# A two-helix minibinder against a probable inosine/xanthosine triphosphatase

The starting design is a 67-residue minibinder that lays two helices against a probable inosine/xanthosine triphosphatase from Bacillaceae.

Target: MKTIAVGTKNEAKIAAVRAVFGETGDRLVPLEVPSGVSRQPLSDEETRRGAIERAKRALEAIEADIGIGLEGGVMNIDGQWWLCNWGALIDRNGMTVAAGGARLALPPELGAGLEAGRELGELMEEYTGRRNIRTKEGAIGVFTNGRIDRAAMFSHIVALLAGQYEFFCQNGPFTV

Starting binder: NDDLDEEESSLKSSIDNLIDYLIDLFEELEKNPGGDDAPEIIELIIVAITVIIELLIRLRIVQARKQ

Predicted structure:
Amino acid sequence: MKTIAVGTKNEAKIAAVRAVFGETGDRLVPLEVPSGVSRQPLSDEETRRGAIERAKRALEAIEADIGIGLEGGVMNIDGQWWLCNWGALIDRNGMTVAAGGARLALPPELGAGLEAGRELGELMEEYTGRRNIRTKEGAIGVFTNGRIDRAAMFSHIVALLAGQYEFFCQNGPFTV
Amino acid sequence: NDDLDEEESSLKSSIDNLIDYLIDLFEELEKNPGGDDAPEIIELIIVAITVIIELLIRLRIVQARKQ
């Protein structure tokens, strides 16, 4: 039986971890931890660093067996803004897994706000005229017509982390 | 050796962090005692207490090995 620290109190992210790890009988402890990056990451690399830092801090905060971090962000590719996200899993032995999730184009109207450091959830409330968009649907939900919500987006990442972690435990990590 | 000292310090810090987390959970429950999320908060409280107990047992073992 393992204790899994999840480096967030965000409900959609916690639900994603529970959906993948809940069947194993492992214990989940969600904890707010610093990401070490900006509140709204503005690049794929910054988003990845935030996920890894959250996993590290969660693992260390409570002597966990596994730390998990999930970070949402945005990135600019050829002048166009995209939603991006990353997850990371680190165990007590230092084995590290990271996985990238969904990429989705964002409308250019959001660009000025994103460059000014405003969070995507706030901008989505303005764009749609709806409150609480960031906690349930997210930009992913709005721009996929509800085919994918935030929980589904993060569940895919957590499944990638769990599967690759299991593979590495059985076969060793990839070496370059 | 220094490994036991580091383990003791880490266990104490982890217990403190979990106690702070547990206090936050009780405060959240007190804000909305009849809220729809109260069963989930209670479950999280039980898990946190369970982990604290296990860490306290490990701490006592480490302290005994240092003597």

Helix 1 runs along target Ala61, Ile62 and Glu63, where a helix gives way to a loop, and rests its Tyr21 on target Val29, Pro30 and Leu31. Helix 2 follows the target strand from Arg27 to Pro30.

Nothing here is measured: the structures are computed, and every binding outcome is inferred from them. Each step is compared with the baseline, meaning the best design so far. Mutations are always in the binder.

## The hydrophobic face and its neighbours

Step 1 combines p.Leu11Tyr and p.Tyr21Val. Per the model, the pair probably lowers affinity sharply. In the baseline, Leu11 leans on target Glu63, while Tyr21 covers target Val29 to Leu31 and hydrogen-bonds to the Pro30 backbone. The variant has no dependable pose. Valine lacks tyrosine's reach and hydroxyl, a plausible cause, but either helix 1 mutation could be responsible.

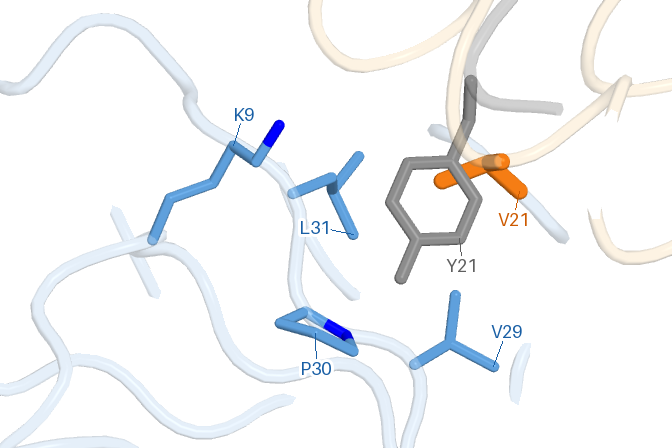
The p.Tyr21Val site near target Val29, Pro30 and Leu31, with the old side chain gray, the new one orange and target residues blue, as in all close-ups. Throughout, dashed lines are the polar contacts of just the one model drawn; the discussion ignores those that don't recur across predictions.

Step 2 tries p.Asn17His with p.Val51His, and the model suggests they leave affinity far lower than before. Asn17 on helix 1 normally hydrogen-bonds to the backbone of target Ala61, and Val51 on helix 2 sits against target Arg27. Both become bulkier rings, but the complex is too uncertain to show which is at fault.

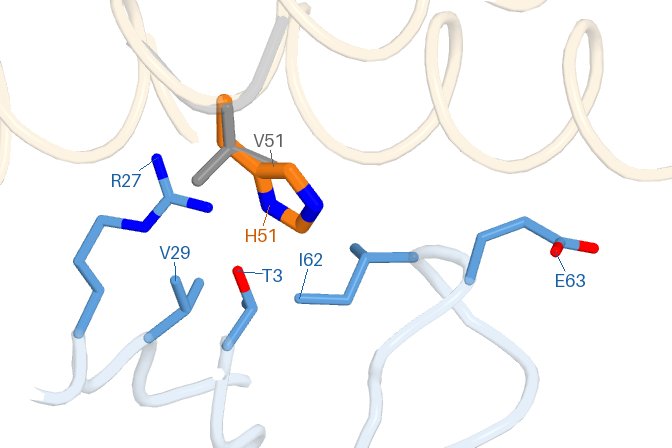
The p.Val51His site, superposed on the baseline pose, near target Thr3, Arg27 and Ile62.

In step 3, grafting p.Tyr21Ile and p.Val51Lys onto the baseline is predicted to loosen its grip. Isoleucine stays hydrophobic but cannot make tyrosine's hydrogen bond, and lysine puts a positive charge where valine meets target Arg27. Both are reasonable suspects, though no reliable pose emerges. The starting design remains the baseline.

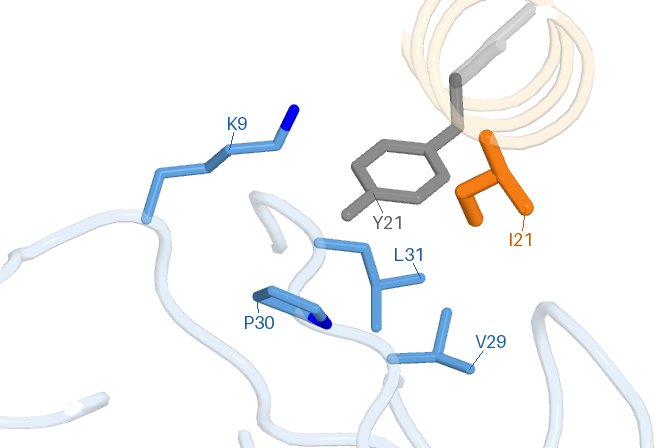
The p.Tyr21Ile site near target Val29, Pro30 and Leu31.

## Target Glu11, Glu63 and the helix 1 contacts

Step 4 brings p.Ser10Arg and p.Asp37Lys. Per the model, they probably boost affinity. On helix 1, Ser10's hydrogen bond to target Glu63 becomes an arginine salt bridge. On helix 2, Asp37 sits close to the like-charged target Glu11, and lysine turns that repulsion into a salt bridge. Better charge matching likely outweighs Leu11's lost packing on target Glu63, although the credit cannot be divided. Both mutations enter the baseline.

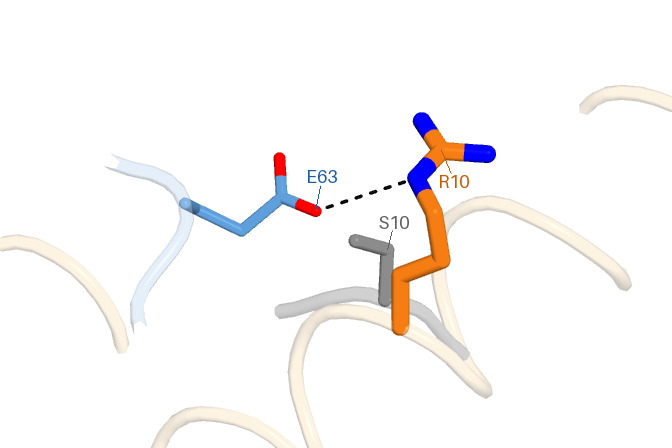
The p.Ser10Arg site beside target Glu63.

Step 5 pairs p.Leu18Arg with p.Lys37Met, which the model suggests leave affinity much lower. The binder adopts a different pose. Position 18 on helix 1 gives up packing on target Ile62, and its arginine instead engages target Glu63 and the Glu60 and Ala61 backbone. Met37 lies on target Pro34 and Gly36, with no bridge to Glu11. The new contacts apparently do not repay the lost ones.

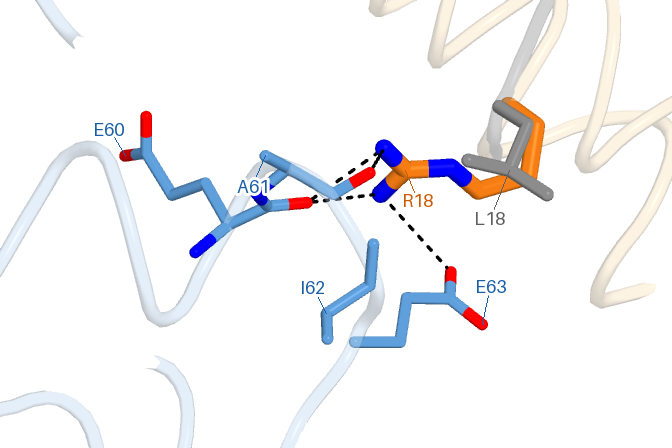
The p.Leu18Arg site near target Glu60 to Glu63, with the two designs superposed.

In step 6, grafting p.Tyr21Arg alone onto the baseline is expected to loosen its grip severely. Tyrosine's packing on target Val29, Pro30 and Leu31 gives way to a complex the model cannot place with confidence. This isolates position 21, and suggests that a flexible, charged chain is a poor substitute for a ring on that nonpolar patch.

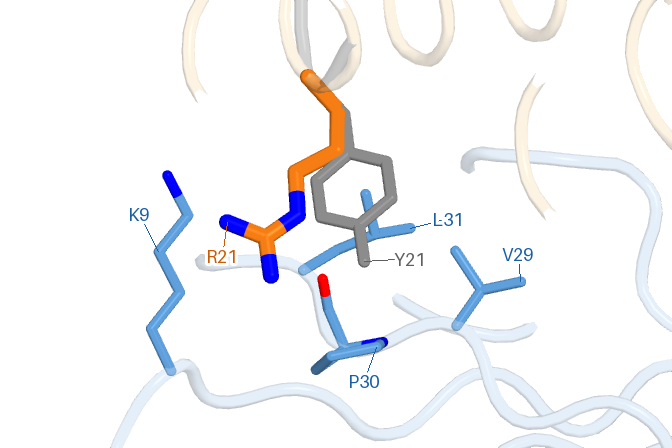
The p.Tyr21Arg site, superposed on the baseline pose, near target Lys9 and Val29 to Leu31.

## Around target Ile62 and Arg27

Step 7 introduces p.Leu25Asn and p.Val51His. Per the model, the combination probably raises affinity. Val51 by now only grazes target Thr3 and Arg27. Histidine packs against target Thr3 and Ile62, and hydrogen-bonds to Thr3 and the Ile62 and Glu63 backbone. Position 25 on helix 1 has no lasting target contact either way.

Elsewhere, binder Tyr21 regains its bond to the target Pro30 backbone but leaves Leu31, and Thr50 settles on target Arg27. Binder Asp24 and Glu40 lose their bridges to target Lys9 and Arg18, and Glu54 nears the like-charged target Asp65. His51 looks like the main contributor, though it is not isolated. Its different fate in step 2 may reflect p.Asn17His or the earlier background. Both mutations are carried forward.

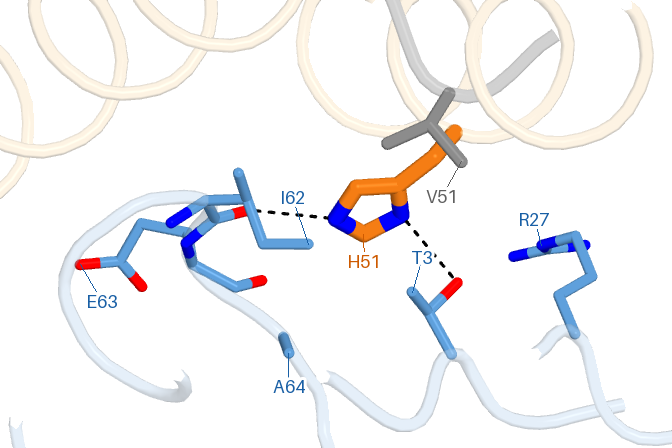
The p.Val51His site near target Thr3, Ile62 and Glu63.

Step 8 tests p.Ser14Val and p.Asn17Lys, and the model suggests affinity ends up far lower. Ser14 on helix 1 nestles against target Ile62 and Glu63 and hydrogen-bonds to the nearby backbone, while Asn17 bonds to the target Ala61 backbone. No trustworthy pose remains. Branched valine may crowd the site, or lysine may miss asparagine's short-range bond.

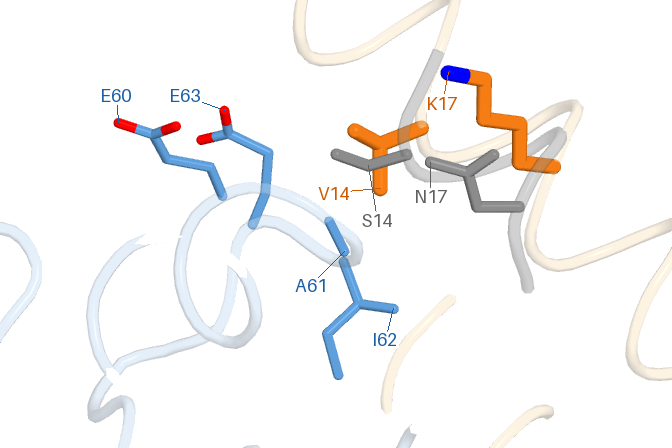
The p.Ser14Val and p.Asn17Lys sites near target Glu60 to Glu63.

In step 9, adding p.Ser14Glu and p.His51Lys to the baseline is predicted to weaken its grip greatly. Glutamate brings bulk and negative charge beside target Glu63, and lysine removes the ring that links target Thr3 and Ile62. Either could explain why the binder finds no clear placement.

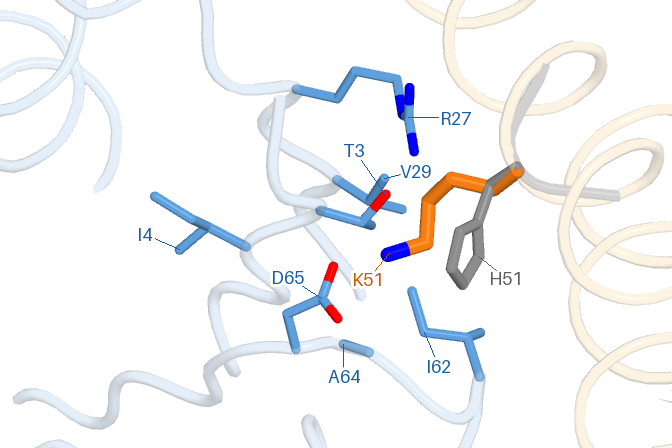
The p.His51Lys site, superposed on the baseline pose, near target Thr3, Arg27 and Ile62.

Step 10 is p.Val47Asn alone. Per the model, it probably cuts affinity sharply. Val47 on helix 2 packs against target Arg27, and the variant yields no credible pose. In this background, a polar amide may not make up for valine's nonpolar contact.

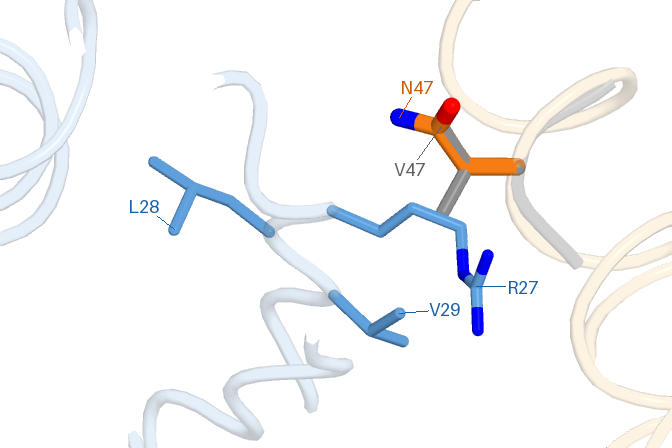
The p.Val47Asn site, superposed on the baseline pose, near target Arg27, Leu28 and Val29.

Step 11 combines p.Leu11Lys and p.Leu18Val, which the model suggests leave affinity well below the baseline's. Leu11 only brushes target Glu63, and lysine finds no stable partner. Val18 still touches target Ile62, but the pose shifts. Binder Arg10 and Arg58 lose their salt bridges to target Glu63, with Arg58 bonding to its backbone instead. The shorter valine may seat the helix differently, though Lys11 could also contribute.

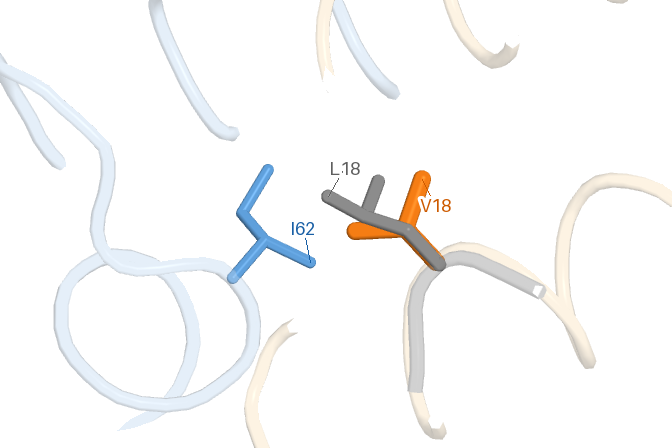
The p.Leu18Val site beside target Ile62.

In step 12, grafting p.His51Thr and p.Arg58Lys onto the baseline is expected to loosen its grip considerably. Threonine is probably too short to span target Thr3 and Ile62 as histidine does. Lysine keeps Arg58's charge on helix 2 but may not reproduce its bridge to target Glu63. With no convincing pose, both explanations stay open.

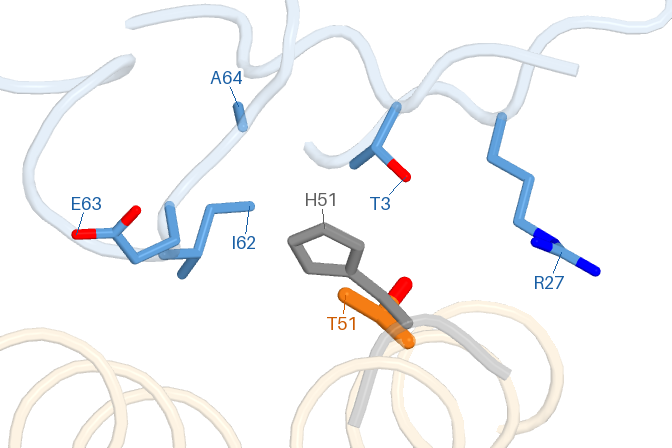
The p.His51Thr site near target Thr3, Ile62 and Glu63.

Step 13 makes just p.Ser14Ala. Per the model, it probably boosts affinity. Alanine keeps the packing on target Ile62 and Glu63 while dropping serine's hydrogen bonds to the target backbone, so the contacts alone do not explain the gain. Alanine favors helices and is easier to bury, and its small size fits the poor showing of the valine and glutamate variants. It joins the baseline.

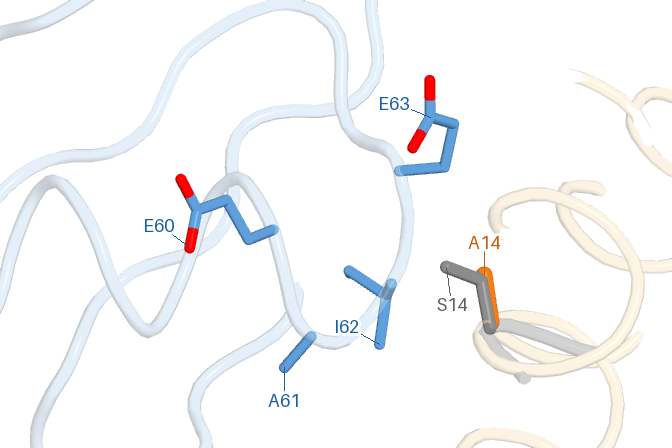
The p.Ser14Ala site near target Glu60 to Glu63.

## Helix 2 along the strand, and the periphery

Step 14 puts p.Val47Asn together with p.Thr50Glu, and the model suggests they leave affinity higher than before. Both helix 2 positions keep their packing on target Arg27. Asn47 adds a hydrogen bond to the target Leu28 backbone, and Glu50 adds a salt bridge to Arg27. Given step 10, Glu50 may steady the helix so that asparagine can reach the strand, but Ala14 is also new since then. Both mutations are kept.

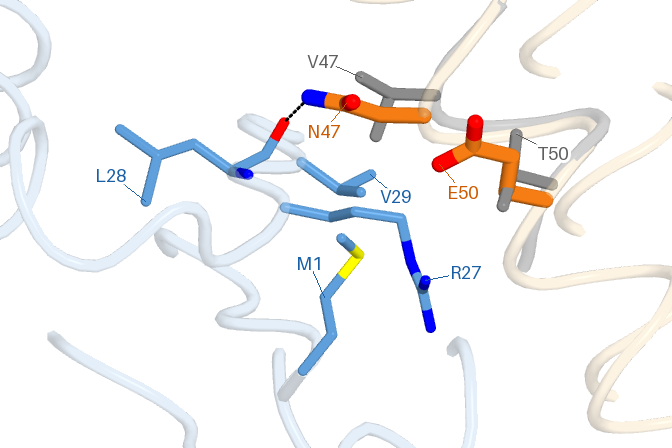
The p.Val47Asn and p.Thr50Glu sites near target Arg27, Leu28 and Val29.

In step 15, grafting p.Asn1Ser and p.Ile53Gly onto the baseline leaves its predicted grip about the same. Neither the N-terminal residue nor position 53 on helix 2 holds a contact with the target, before or after. Binder Tyr21, which is back on target Leu31 in the baseline, slips off it at little apparent cost. The baseline stays as it is.

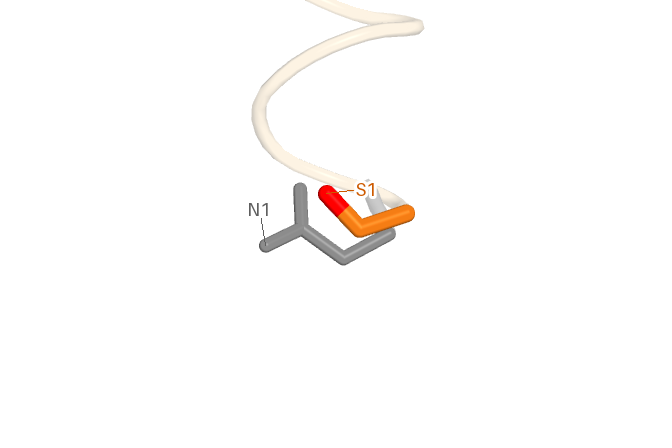
The p.Asn1Ser site, with no target residue close enough to draw.

Step 16 tries p.Leu44Phe and p.Ala64Ile, both on helix 2. Per the model, they probably reduce affinity drastically. Leu44 rests on target Pro30, whereas Ala64 has no regular target contact. The larger ring at 44 may not fit, but the pose is too uncertain to confirm that or to clear Ile64.

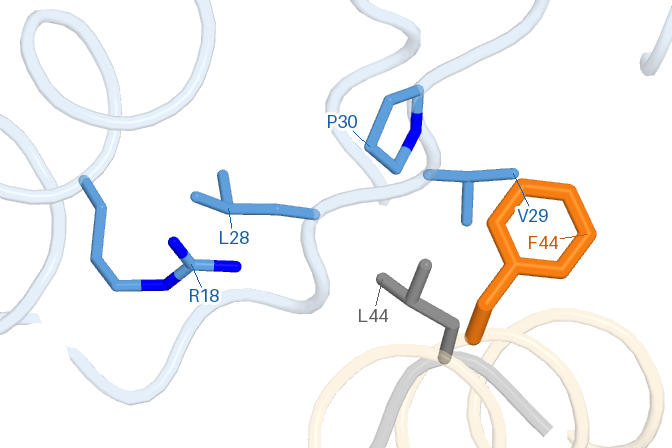
The p.Leu44Phe site, superposed on the baseline pose, near target Arg18 and Leu28 to Pro30.

Step 17 pairs p.Leu18Gly with p.Glu54Phe, which the model suggests leave affinity far lower. Glycine hardly reaches target Ile62. Phenylalanine on helix 2 ends the repulsion with target Asp65, but forfeits the bridge to Arg27 and gains no lasting contact. Binder His51 and Leu55 also lose their hold on target Glu63. The damage likely comes from giving up packing and charge pairing together.

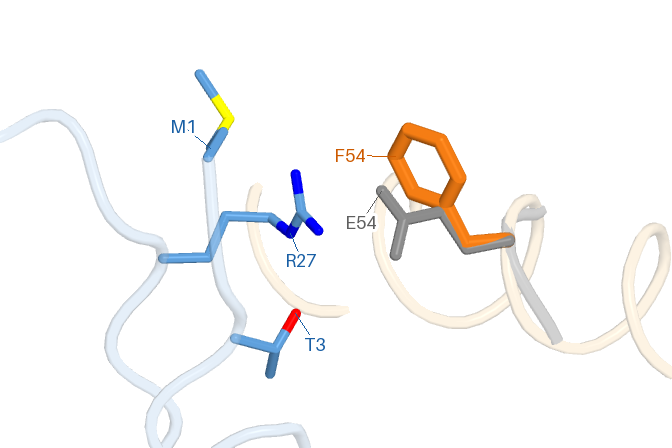
The p.Glu54Phe site near target Met1, Thr3 and Arg27.

In step 18, grafting p.Tyr21Gln and p.Leu55Arg onto the baseline is predicted to loosen its grip. Glutamine touches target Leu31 and hydrogen-bonds to Lys9, but abandons Val29 and Pro30. On helix 2, Leu55's packing on target Glu63 is replaced by an arginine near the like-charged target Arg92. Binder Arg58 also loses its bridge to target Glu63. A restored bridge from binder Asp24 to target Lys9, and relief of the like-charge pairings at binder Glu54 and Arg58, seem insufficient to compensate.

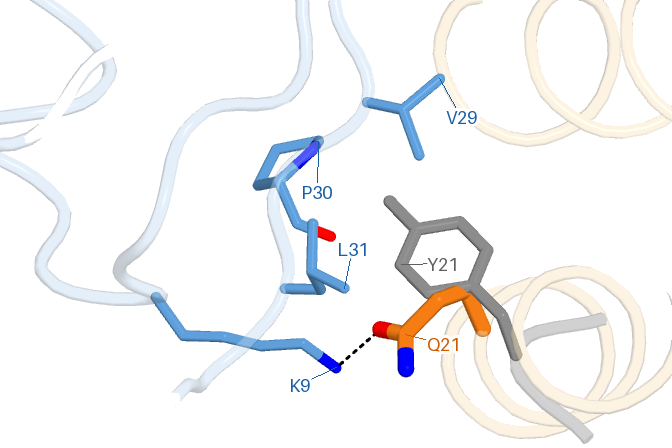
The p.Tyr21Gln site near target Lys9 and Val29 to Leu31.

## The whole interface

The best design is the one from step 14, carrying p.Ser10Arg, p.Ser14Ala, p.Leu25Asn, p.Asp37Lys, p.Val47Asn, p.Thr50Glu and p.Val51His. It is predicted to bind far better than the start, with a confidently modelled interface.

Final binder: NDDLDEEESRLKSAIDNLIDYLIDNFEELEKNPGGDKAPEIIELIINAIEHIIELLIRLRIVQARKQ

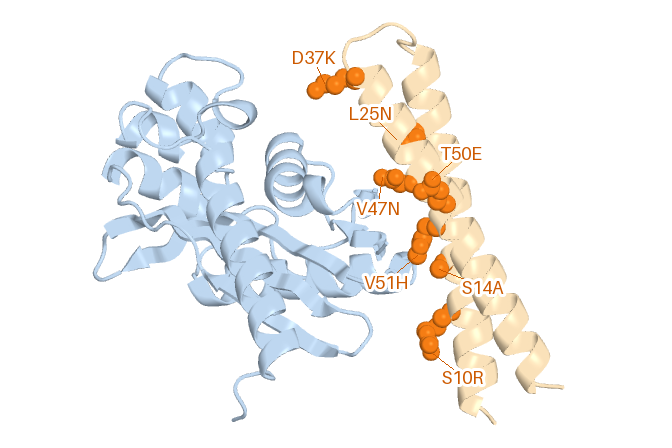
The final complex, with the target pale blue, the binder pale orange and side chains that differ from the start as orange spheres.

The predictions favor a closely fitted nonpolar centre. Binder Tyr21 covers target Val29 to Leu31 and bonds to the Pro30 backbone, with Leu44 also on Pro30. Against target Ile62, they favor leucine at binder position 18, a small alanine at 14, and a histidine at 51 that also reaches target Thr3. Binder Asn17 and Asn47 supply short polar contacts to the target backbone, although Asn47 is favored only in the design that also has Glu50 and Ala14.

Around that centre, they favor complementary charges. Binder Arg10 and Arg58 pair with target Glu63, Lys37 with target Glu11, Glu43 with target Arg18, and Glu50 and Glu54 with target Arg27.

They argue against replacing Tyr21 or His51, shrinking or charging Leu18, enlarging position 14 or 44, and adding positive charge near target Arg92. Most of those warnings come from paired mutations, so the firmest is to keep the tyrosine on the target's Val29 to Leu31 patch.